# Fitting a minibinder to a charged and aromatic site on an IS30 family transposase

This site on an IS30 family transposase from Enterococcus faecalis posed a problem of mixed chemistry. Aromatic rings, which favor nonpolar company, lay among acidic and basic side chains, which need water or a polar partner. An 88-residue helical minibinder had to accommodate both.

Target sequence: MQDKRCRIGDWELDTIVGKKGTKSCLLTIVDRKSRYLLATLLPDRTAKRVSKAIHSLLEDKVVHTLTADNGKEFSDYQYVEDKLNVDVFFADPYASWQRGTNENTNGLLREYVPKGTDIGEFTESQIQEFVYKINTRPRKVLGYKTAKEVYLC

Starting binder: MSEEEKKLRKKLLKEAVKEVYKAIEKDGVEMSDKEIAKMLRAFVHLIDALLEGDDGLAARIASYIVRELPSLKEFAEKVREEVKKAQQ

A model of the two together, with the target as the first chain:
């Protein structure tokens, strides 16, 4: 029996918003296979700011696909496609094909950035510290390997 | 990837080319060469996601395909079913 291929480079895009009435957010990009997390602090989620941040986070990474929910913050996707020479597919999941619950890496970020927090009160350095802790945390879904270990595999 | 999976992948991709052009005509959608190429690449990624067992990625790509070309709904379901059969 052959093992399945370990394919890295299918990334899911998302944003985490803060307290009502604030504009700051986190852009998150998670590799689907390894759960490896990239994130950065944004003062708002305007489409151009988001697209430039996606490019900055991914320009030195292997990217096969980018997926996102159909949100307005991702509407400048052609910039990302042109700069990274990849396709962006954004649509909600086809519900009839969905299977049970998967571990949510953005949920782990909420341990450090709770709902109702003004995200703009964090520094980029603090966000990167949280990202590091998450990426080096043994994960049950990964057979107690870390996302960093699986990603660098 | 087994030889059976490689053969199935090639078969489904050949079918996808035909089905994409049929759907463009049936749905009355105007698509540039760049957009058609992206749709064909979407089927490559769909089939590969299904073969790797990444149902979440497959579901997102299928949603994109059907939103852009609704007439491809039945063919997308056929692709999923054939890959599942081959993996039993």
């Amino acid at each position: 029996m052959q093992d399945k291929r370990c394919r890295i480079g299918d990334w899911e895009l998302d944003t985490i918003v803060g307290k009502k009435g604030t504009k700051s957010c986190l852009l998150t990009i998670v590799d689907r296979k390894s759960r490896y997390l990239l994130a950065t602090l944004l003062p708002d989620r305007t489409a151009k700011r988001v697209s430039k941040a996606i490019h900055s986070l991914l320009e030195d990474k292997v990217v096969h696909t980018l997926t996102a929910d159909n949100g307005k913050e991702f509407s400048d996707y052609q910039y990302v496609e042109d700069k990274l020479n990849v396709d962006v597919f954004f649509a909600d999941p086809y519900a009839s094909w969905q299977r049970g619950t998967n571990e949510n890496t953005n949920g782990l970020l909420r341990e450090y950035v709770p709902k109702g927090t003004d995200i703009g009160e964090f520094t980029e350095s603090q966000i990167q510290e949280f990202v590091y802790k998450i990426n080096t945390r043994p994960r049950k879904v990964l057979g107690y390997k870390t996302a960093k270990e699986v990603y660098l595999c | 990837m087994s030889e059976e999976e490689k053969k199935l992948r090639k078969k489904l991709l050949k079918e996808a080319v035909k089905e994409v052009y049929k759907a463009i005509e049936k749905d009355g959608v105007e698509m540039s060469d760049k957009e058609i190429a992206k749709m064909l690449r979407a089927f490559v990624h769909l089939i590969d996601a299904l073969l790797e067992g990444d149902d979440g990625l497959a579901a997102r790509i299928a949603s994109y395909i059907v939103r852009e070309l609704p007439s491809l709904k039945e063919f997308a379901e056929k692709v999923r079913e054939e890959v599942k059969k081959a993996q039993q």

All structures and binding changes were computed, reflecting a model's judgment of each interface, and none was measured. Each variant was built on the best design so far, called the baseline, and compared with it.

## The strands and the surface around target W97

For R67K, the model predicted unaltered binding to the target. Binder R67, in helix 3, had hydrogen-bonded to the backbone of target F90, whereas the lysine bonded to target N70. One long, positive hydrogen-bond donor apparently served about as well as another, and the baseline kept its arginine.

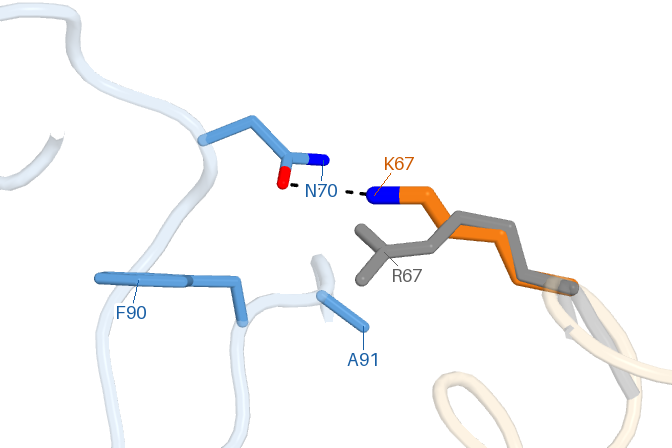
R67K near target N70, F90 and A91, with the old side chain gray, the new one orange and target residues blue. Only one of the repeated predictions is pictured each time, with dashes for its possible hydrogen bonds; the description keeps to bonds found in a majority of the models.

Bearing R41P+E77W, the binder was expected to bind far less strongly. Binder R41 in helix 2 had formed a salt bridge with target D87, while E77 in helix 4 had rested against target W97 and hydrogen-bonded to it. The variant could not be placed reliably. Proline removes the charge and tends to break a helix, and tryptophan cannot accept a hydrogen bond as glutamate does, so either edit could have been responsible.

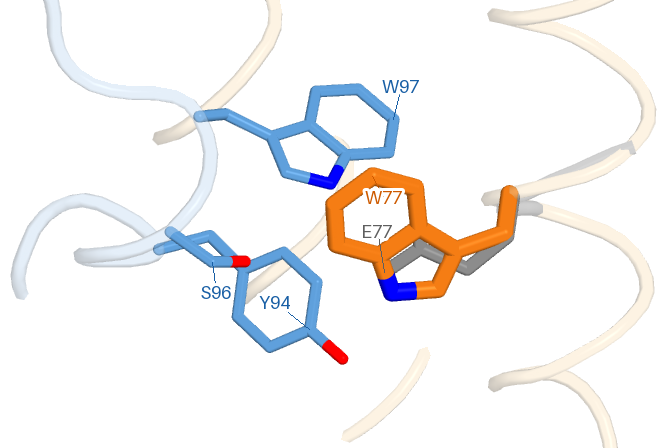
E77W near target Y94, S96 and W97, with the variant laid onto the earlier design's pose.

The binder carrying H45N+E52A underperformed the baseline in predicted binding. In helix 2, binder H45 had lain against target T65 and F89. Asparagine kept T65 and hydrogen-bonded to target R7, but lost F89. Binder E52 had only grazed target K4, R5 and R7, and alanine grazed just R5. Losing the contact between rings was a plausible cost, although the edits were not separated.

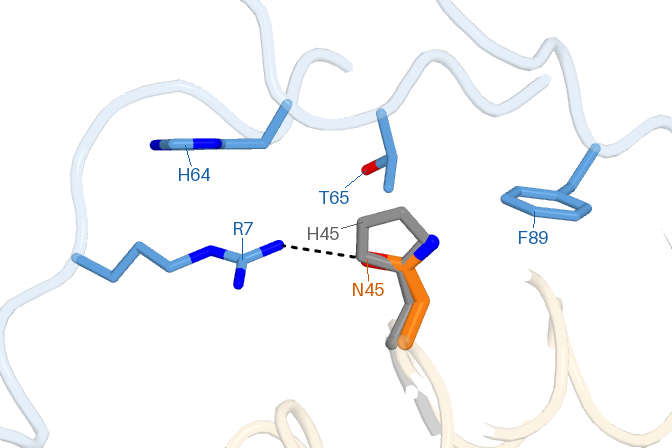
H45N beside target R7, H64, T65 and F89.

## Binder helix 1 and the target's acidic patch

According to the prediction, the K6R+L8V variant bound no differently from the baseline. Both positions lay in binder helix 1 and made no lasting contact with the target before or after. These mild edits offered the interface nothing evident, and the starting design remained the baseline.

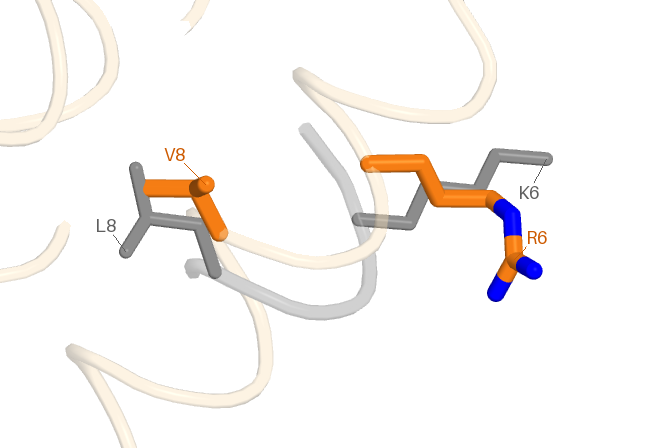
K6R+L8V, with no target residue close enough to be drawn.

Model output for K38N+K73M indicated severely impaired binding. Binder K38, in helix 2, had paired with target E81, leaned on D87 and F89, and hydrogen-bonded to the backbone of V88. Binder K73, in helix 4, had merely brushed target Y94. No dependable pose emerged for the variant. Suspicion fell on position 38, since asparagine lacks lysine's reach and charge, but this pair alone could not settle the matter.

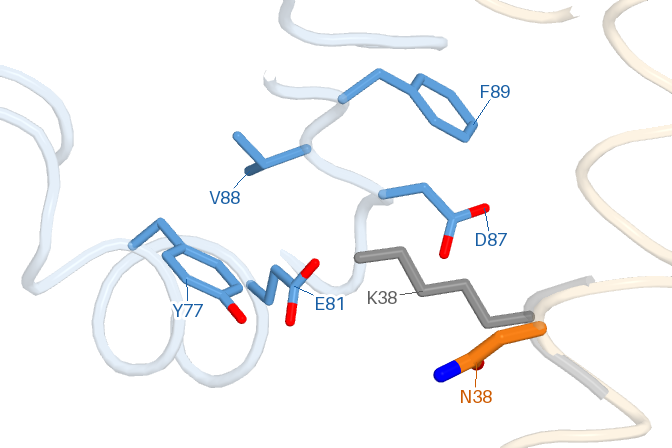
K38N beside target Y77, E81, D87, V88 and F89.

With K38R, the binder was predicted to bind less strongly. Arginine retained the salt bridge to target E81, the contact with D87 and the backbone bond to V88. It even added a salt bridge to D87, while binder E5 gained one to target R5. The contact with target F89, however, disappeared. Positive charge was evidently not enough, and lysine's slimmer tip may have fitted better beside that ring.

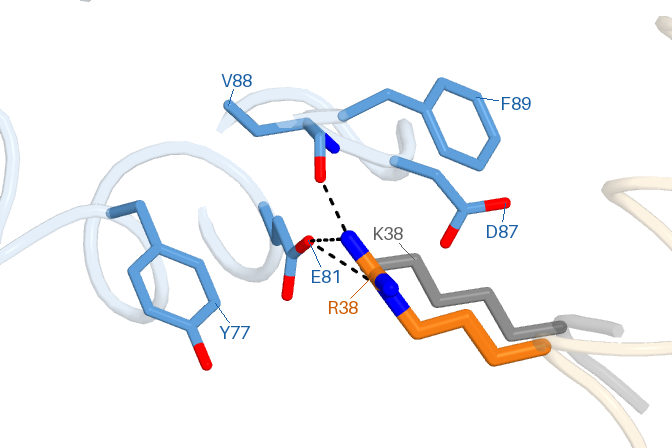
K38R beside target Y77, E81, D87, V88 and F89.

## Around target F89

Carrying Y64W+R80T, the binder outperformed the baseline in modelled binding. Tryptophan at position 64, in helix 3, lay against target F89 as tyrosine had. Binder R80 in helix 4 had rested on target W97, whereas threonine found no stable partner.

The pose also shifted. Binder L46 and A58 left target W97, and binder R60 exchanged its contact with target T67 for one with A91. The larger ring may have covered F89 better, or shortening residue 80 may have let the binder settle differently. Neither edit could be credited alone, and both entered the baseline.

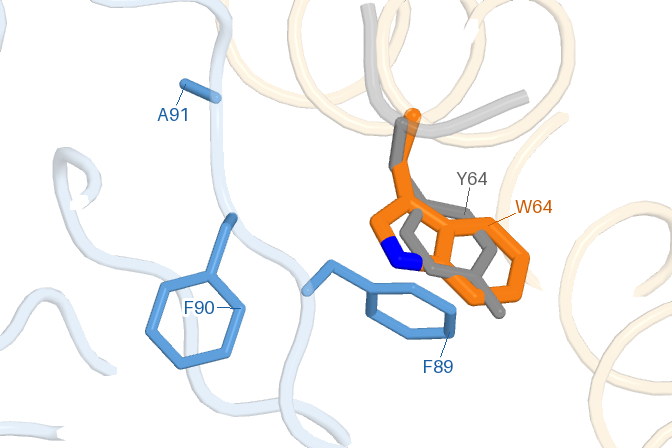
Y64W beside target F89, F90 and A91.

According to the prediction, the K38N variant bound far worse than this new baseline. The lysine had still engaged target E81, D87, V88 and F89, and without it the model could not settle on a pose. This edit was therefore sufficient for a large predicted loss, with no help from K73M. A short, neutral amide probably could not link the acidic patch to the neighboring strand.

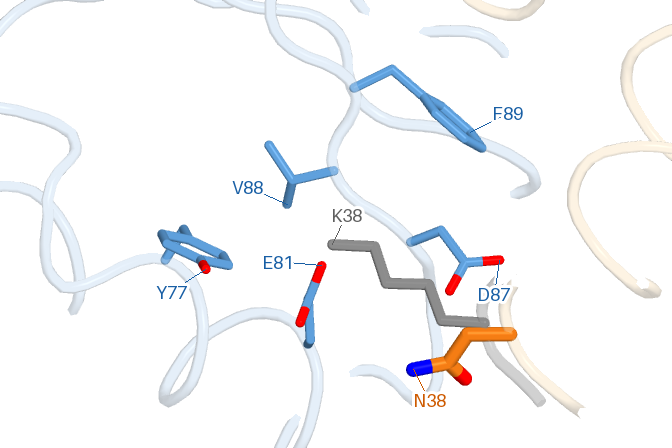
K38N alone, near target Y77, E81, D87, V88 and F89.

For K38E+S63A, the model reported greatly impaired binding. Glutamate put a negative charge where binder K38 had faced target E81 and D87. Alanine, in helix 3, removed the hydroxyl of binder S63, which had hydrogen-bonded to the backbone of target D92. The variant's placement was uncertain. Repulsion between acids was a likely cause, though the serine's share remained unknown.

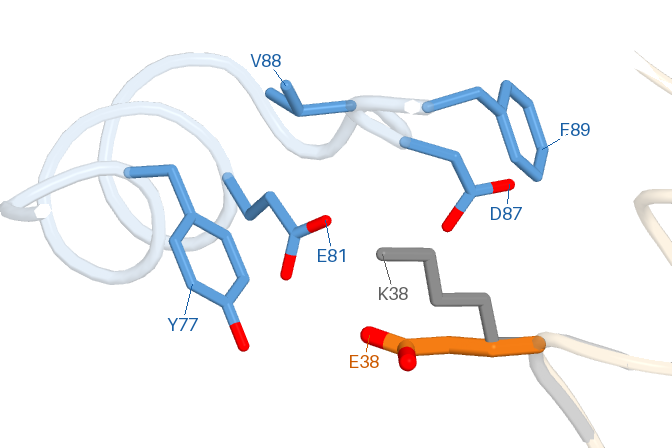
K38E near target Y77, E81, D87, V88 and F89, with the variant laid onto the earlier design's pose.

## Binder helix 3 near target R32

Bearing R60V, the binder was computed to bind more strongly. Binder R60 had formed a salt bridge with target D69 and touched A91, but it had also held its positive charge close to target R32. Valine nestled against target T67, A91 and Q98. Nearby, binder A59 gained contact with target Q98, and binder I61 with F89.

Relief of repulsion and a closer fit apparently outweighed the lost salt bridge, a reminder that a charge must suit all its neighbors. R60V joined Y64W+R80T in the baseline.

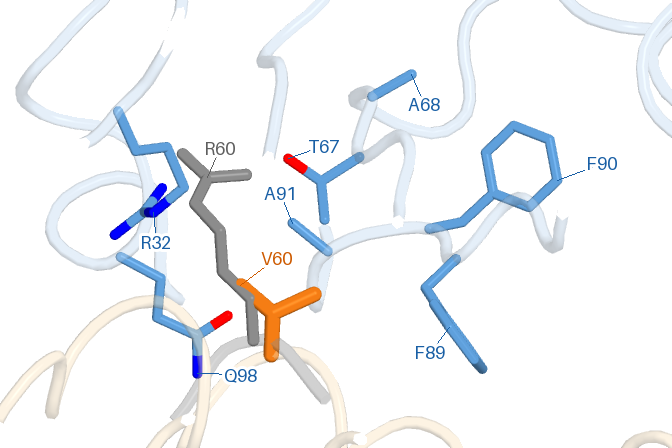
R60V among target R32, T67, A68, F89, F90, A91 and Q98.

The binder carrying L57E fell short of the baseline in predicted binding. Binder L57, also in helix 3, had lain against target D10 and R32. Glutamate kept those contacts and added a salt bridge to R32 and a hydrogen bond to target T65, but it brought its charge close to D10. Elsewhere, binder R67 gained a salt bridge to target D92, while binder V60 lost target Q98.

Repulsion, together with the cost of stripping water from a carboxylate, may have outweighed the new bonds. Leucine, which could touch both charged residues without repelling either, stayed.

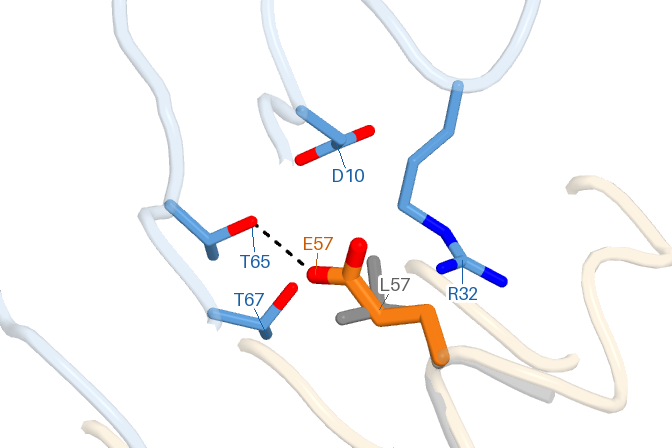
L57E beside target D10, R32, T65 and T67.

## Along binder helix 2

According to the prediction, the K38M+D48L variant bound far worse than the baseline. Methionine at binder position 38 still touched target D87 but lost E81, V88 and F89. Leucine replaced the salt bridge from binder D48 to target R7 with simple packing, and binder V60 gained contact with target F89. Methionine has roughly lysine's length without its charged tip, so shape alone seemed insufficient, although D48L may have contributed.

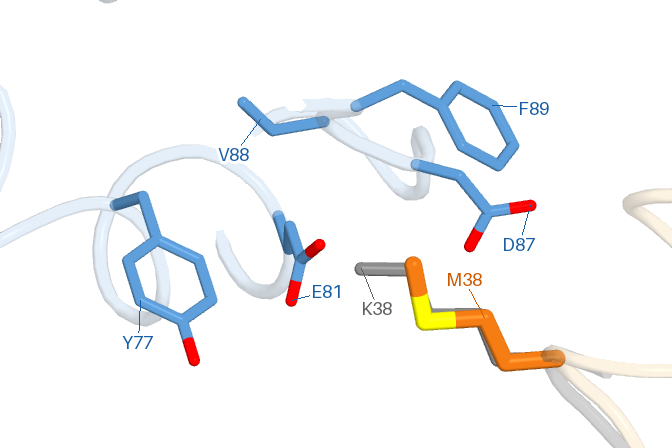
K38M beside target Y77, E81, D87, V88 and F89.

Model output for K38R+V60T pointed to sharply impaired binding. Binder R38 again formed salt bridges with target E81 and D87 and bonded to the V88 backbone, but it packed against neither D87 nor F89. Threonine at binder position 60 touched target T67, F89 and A91 and hydrogen-bonded to Q98. The salt bridge between binder K34 and target D82 vanished.

K38R alone had already lowered predicted binding on an earlier baseline. Placing a hydroxyl in valine's snug position may have added to the cost, but V60T was never tested separately.

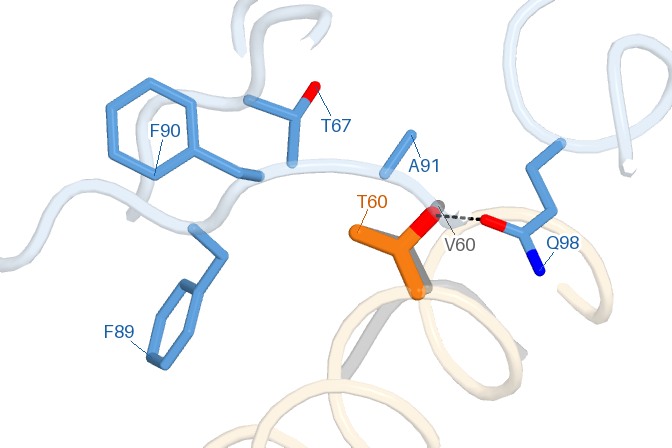
V60T beside target T67, F89, F90, A91 and Q98.

With D48N, the binder was expected to bind with essentially unchanged strength. Binder D48 had formed a salt bridge with target R7, which the neutral asparagine only skimmed. That pairing seemed to contribute little, suggesting that position 38 had mattered more in K38M+D48L, although leucine could have carried a penalty of its own. The baseline kept its aspartate.

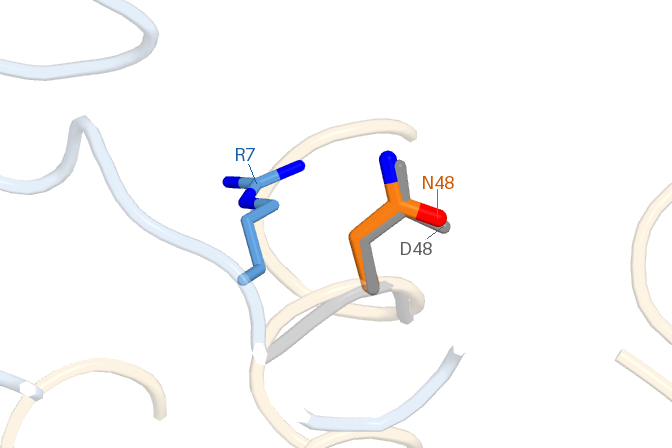
D48N beside target R7.

Carrying A42E, the binder trailed the baseline by a wide margin in modelled binding. The small methyl group of binder A42 had sat against target F89. The variant adopted a different pose, in which glutamate touched target T123 and E124 and hydrogen-bonded to the E124 backbone. The original site probably could not accept a larger, charged side chain against the ring, and the new contacts did not compensate.

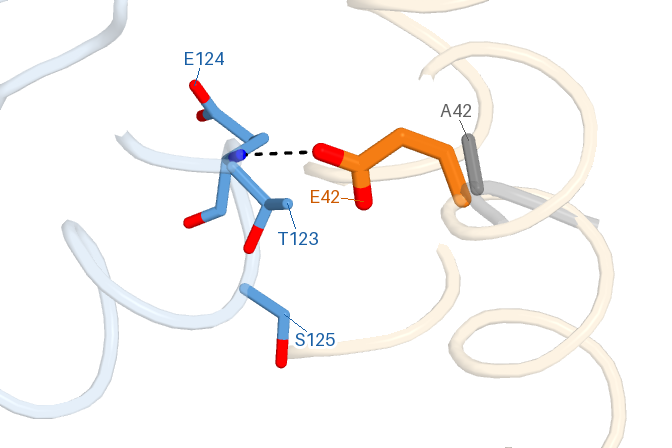
A42E near target T123, E124 and S125, with the old binder laid onto the new pose.

According to the prediction, the K38E+H45N variant bound far worse than the baseline. Binder K38 had engaged target E81, D87, V88 and F89, while binder H45 had lain against T65 and F89 and hydrogen-bonded to D87. No trustworthy pose was found. The pair reversed a charge beside the target's acids and removed a ring beside F89, and either change could have hurt.

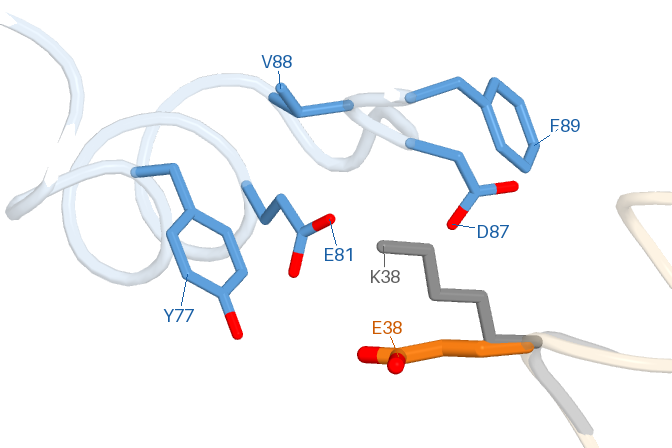
K38E from K38E+H45N near target Y77, E81, D87, V88 and F89, with the variant laid onto the earlier design's pose.

## The resulting complex

The best design overall carried R60V+Y64W+R80T. It was predicted to bind far better than the starting design, and its interface was modelled with confidence.

Final binder: MSEEEKKLRKKLLKEAVKEVYKAIEKDGVEMSDKEIAKMLRAFVHLIDALLEGDDGLAAVIASWIVRELPSLKEFAEKVTEEVKKAQQ

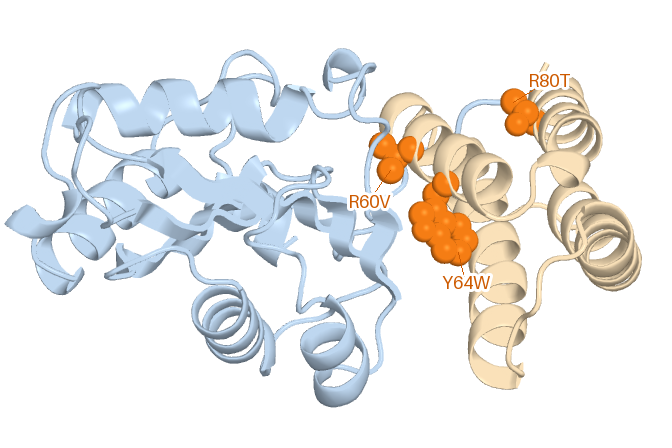
The whole final complex, with the target pale blue, the binder pale orange and side chains that differ from the start as orange spheres.

## What this target wants from a binder

The predictions favored an interface built around target F89, enclosed by binder K38, A42, H45, I61 and W64. Lysine at position 38 had the strongest support, combining reach, positive charge and a fit against the ring. Every variant that replaced it lost predicted binding, even with arginine. Position 42 preferred small alanine to glutamate. Histidine at 45 and tryptophan at 64, along with threonine at 80, were favored on the evidence of paired edits only.

Near target R32, the predictions favored nonpolar side chains, with leucine at binder position 57 and compact valine at 60. Binder K34, R41 and D54 supplied salt bridges to target D82, D87 and R32, respectively, though their individual worth was not established. Positions 48 and 67 tolerated conservative edits, as did 6 and 8 away from the interface.

The changes to avoid, by these predictions, were those that crowded target F89 with an acid, gave up contact with its ring, or gained a salt bridge by placing a charge beside another of the same sign.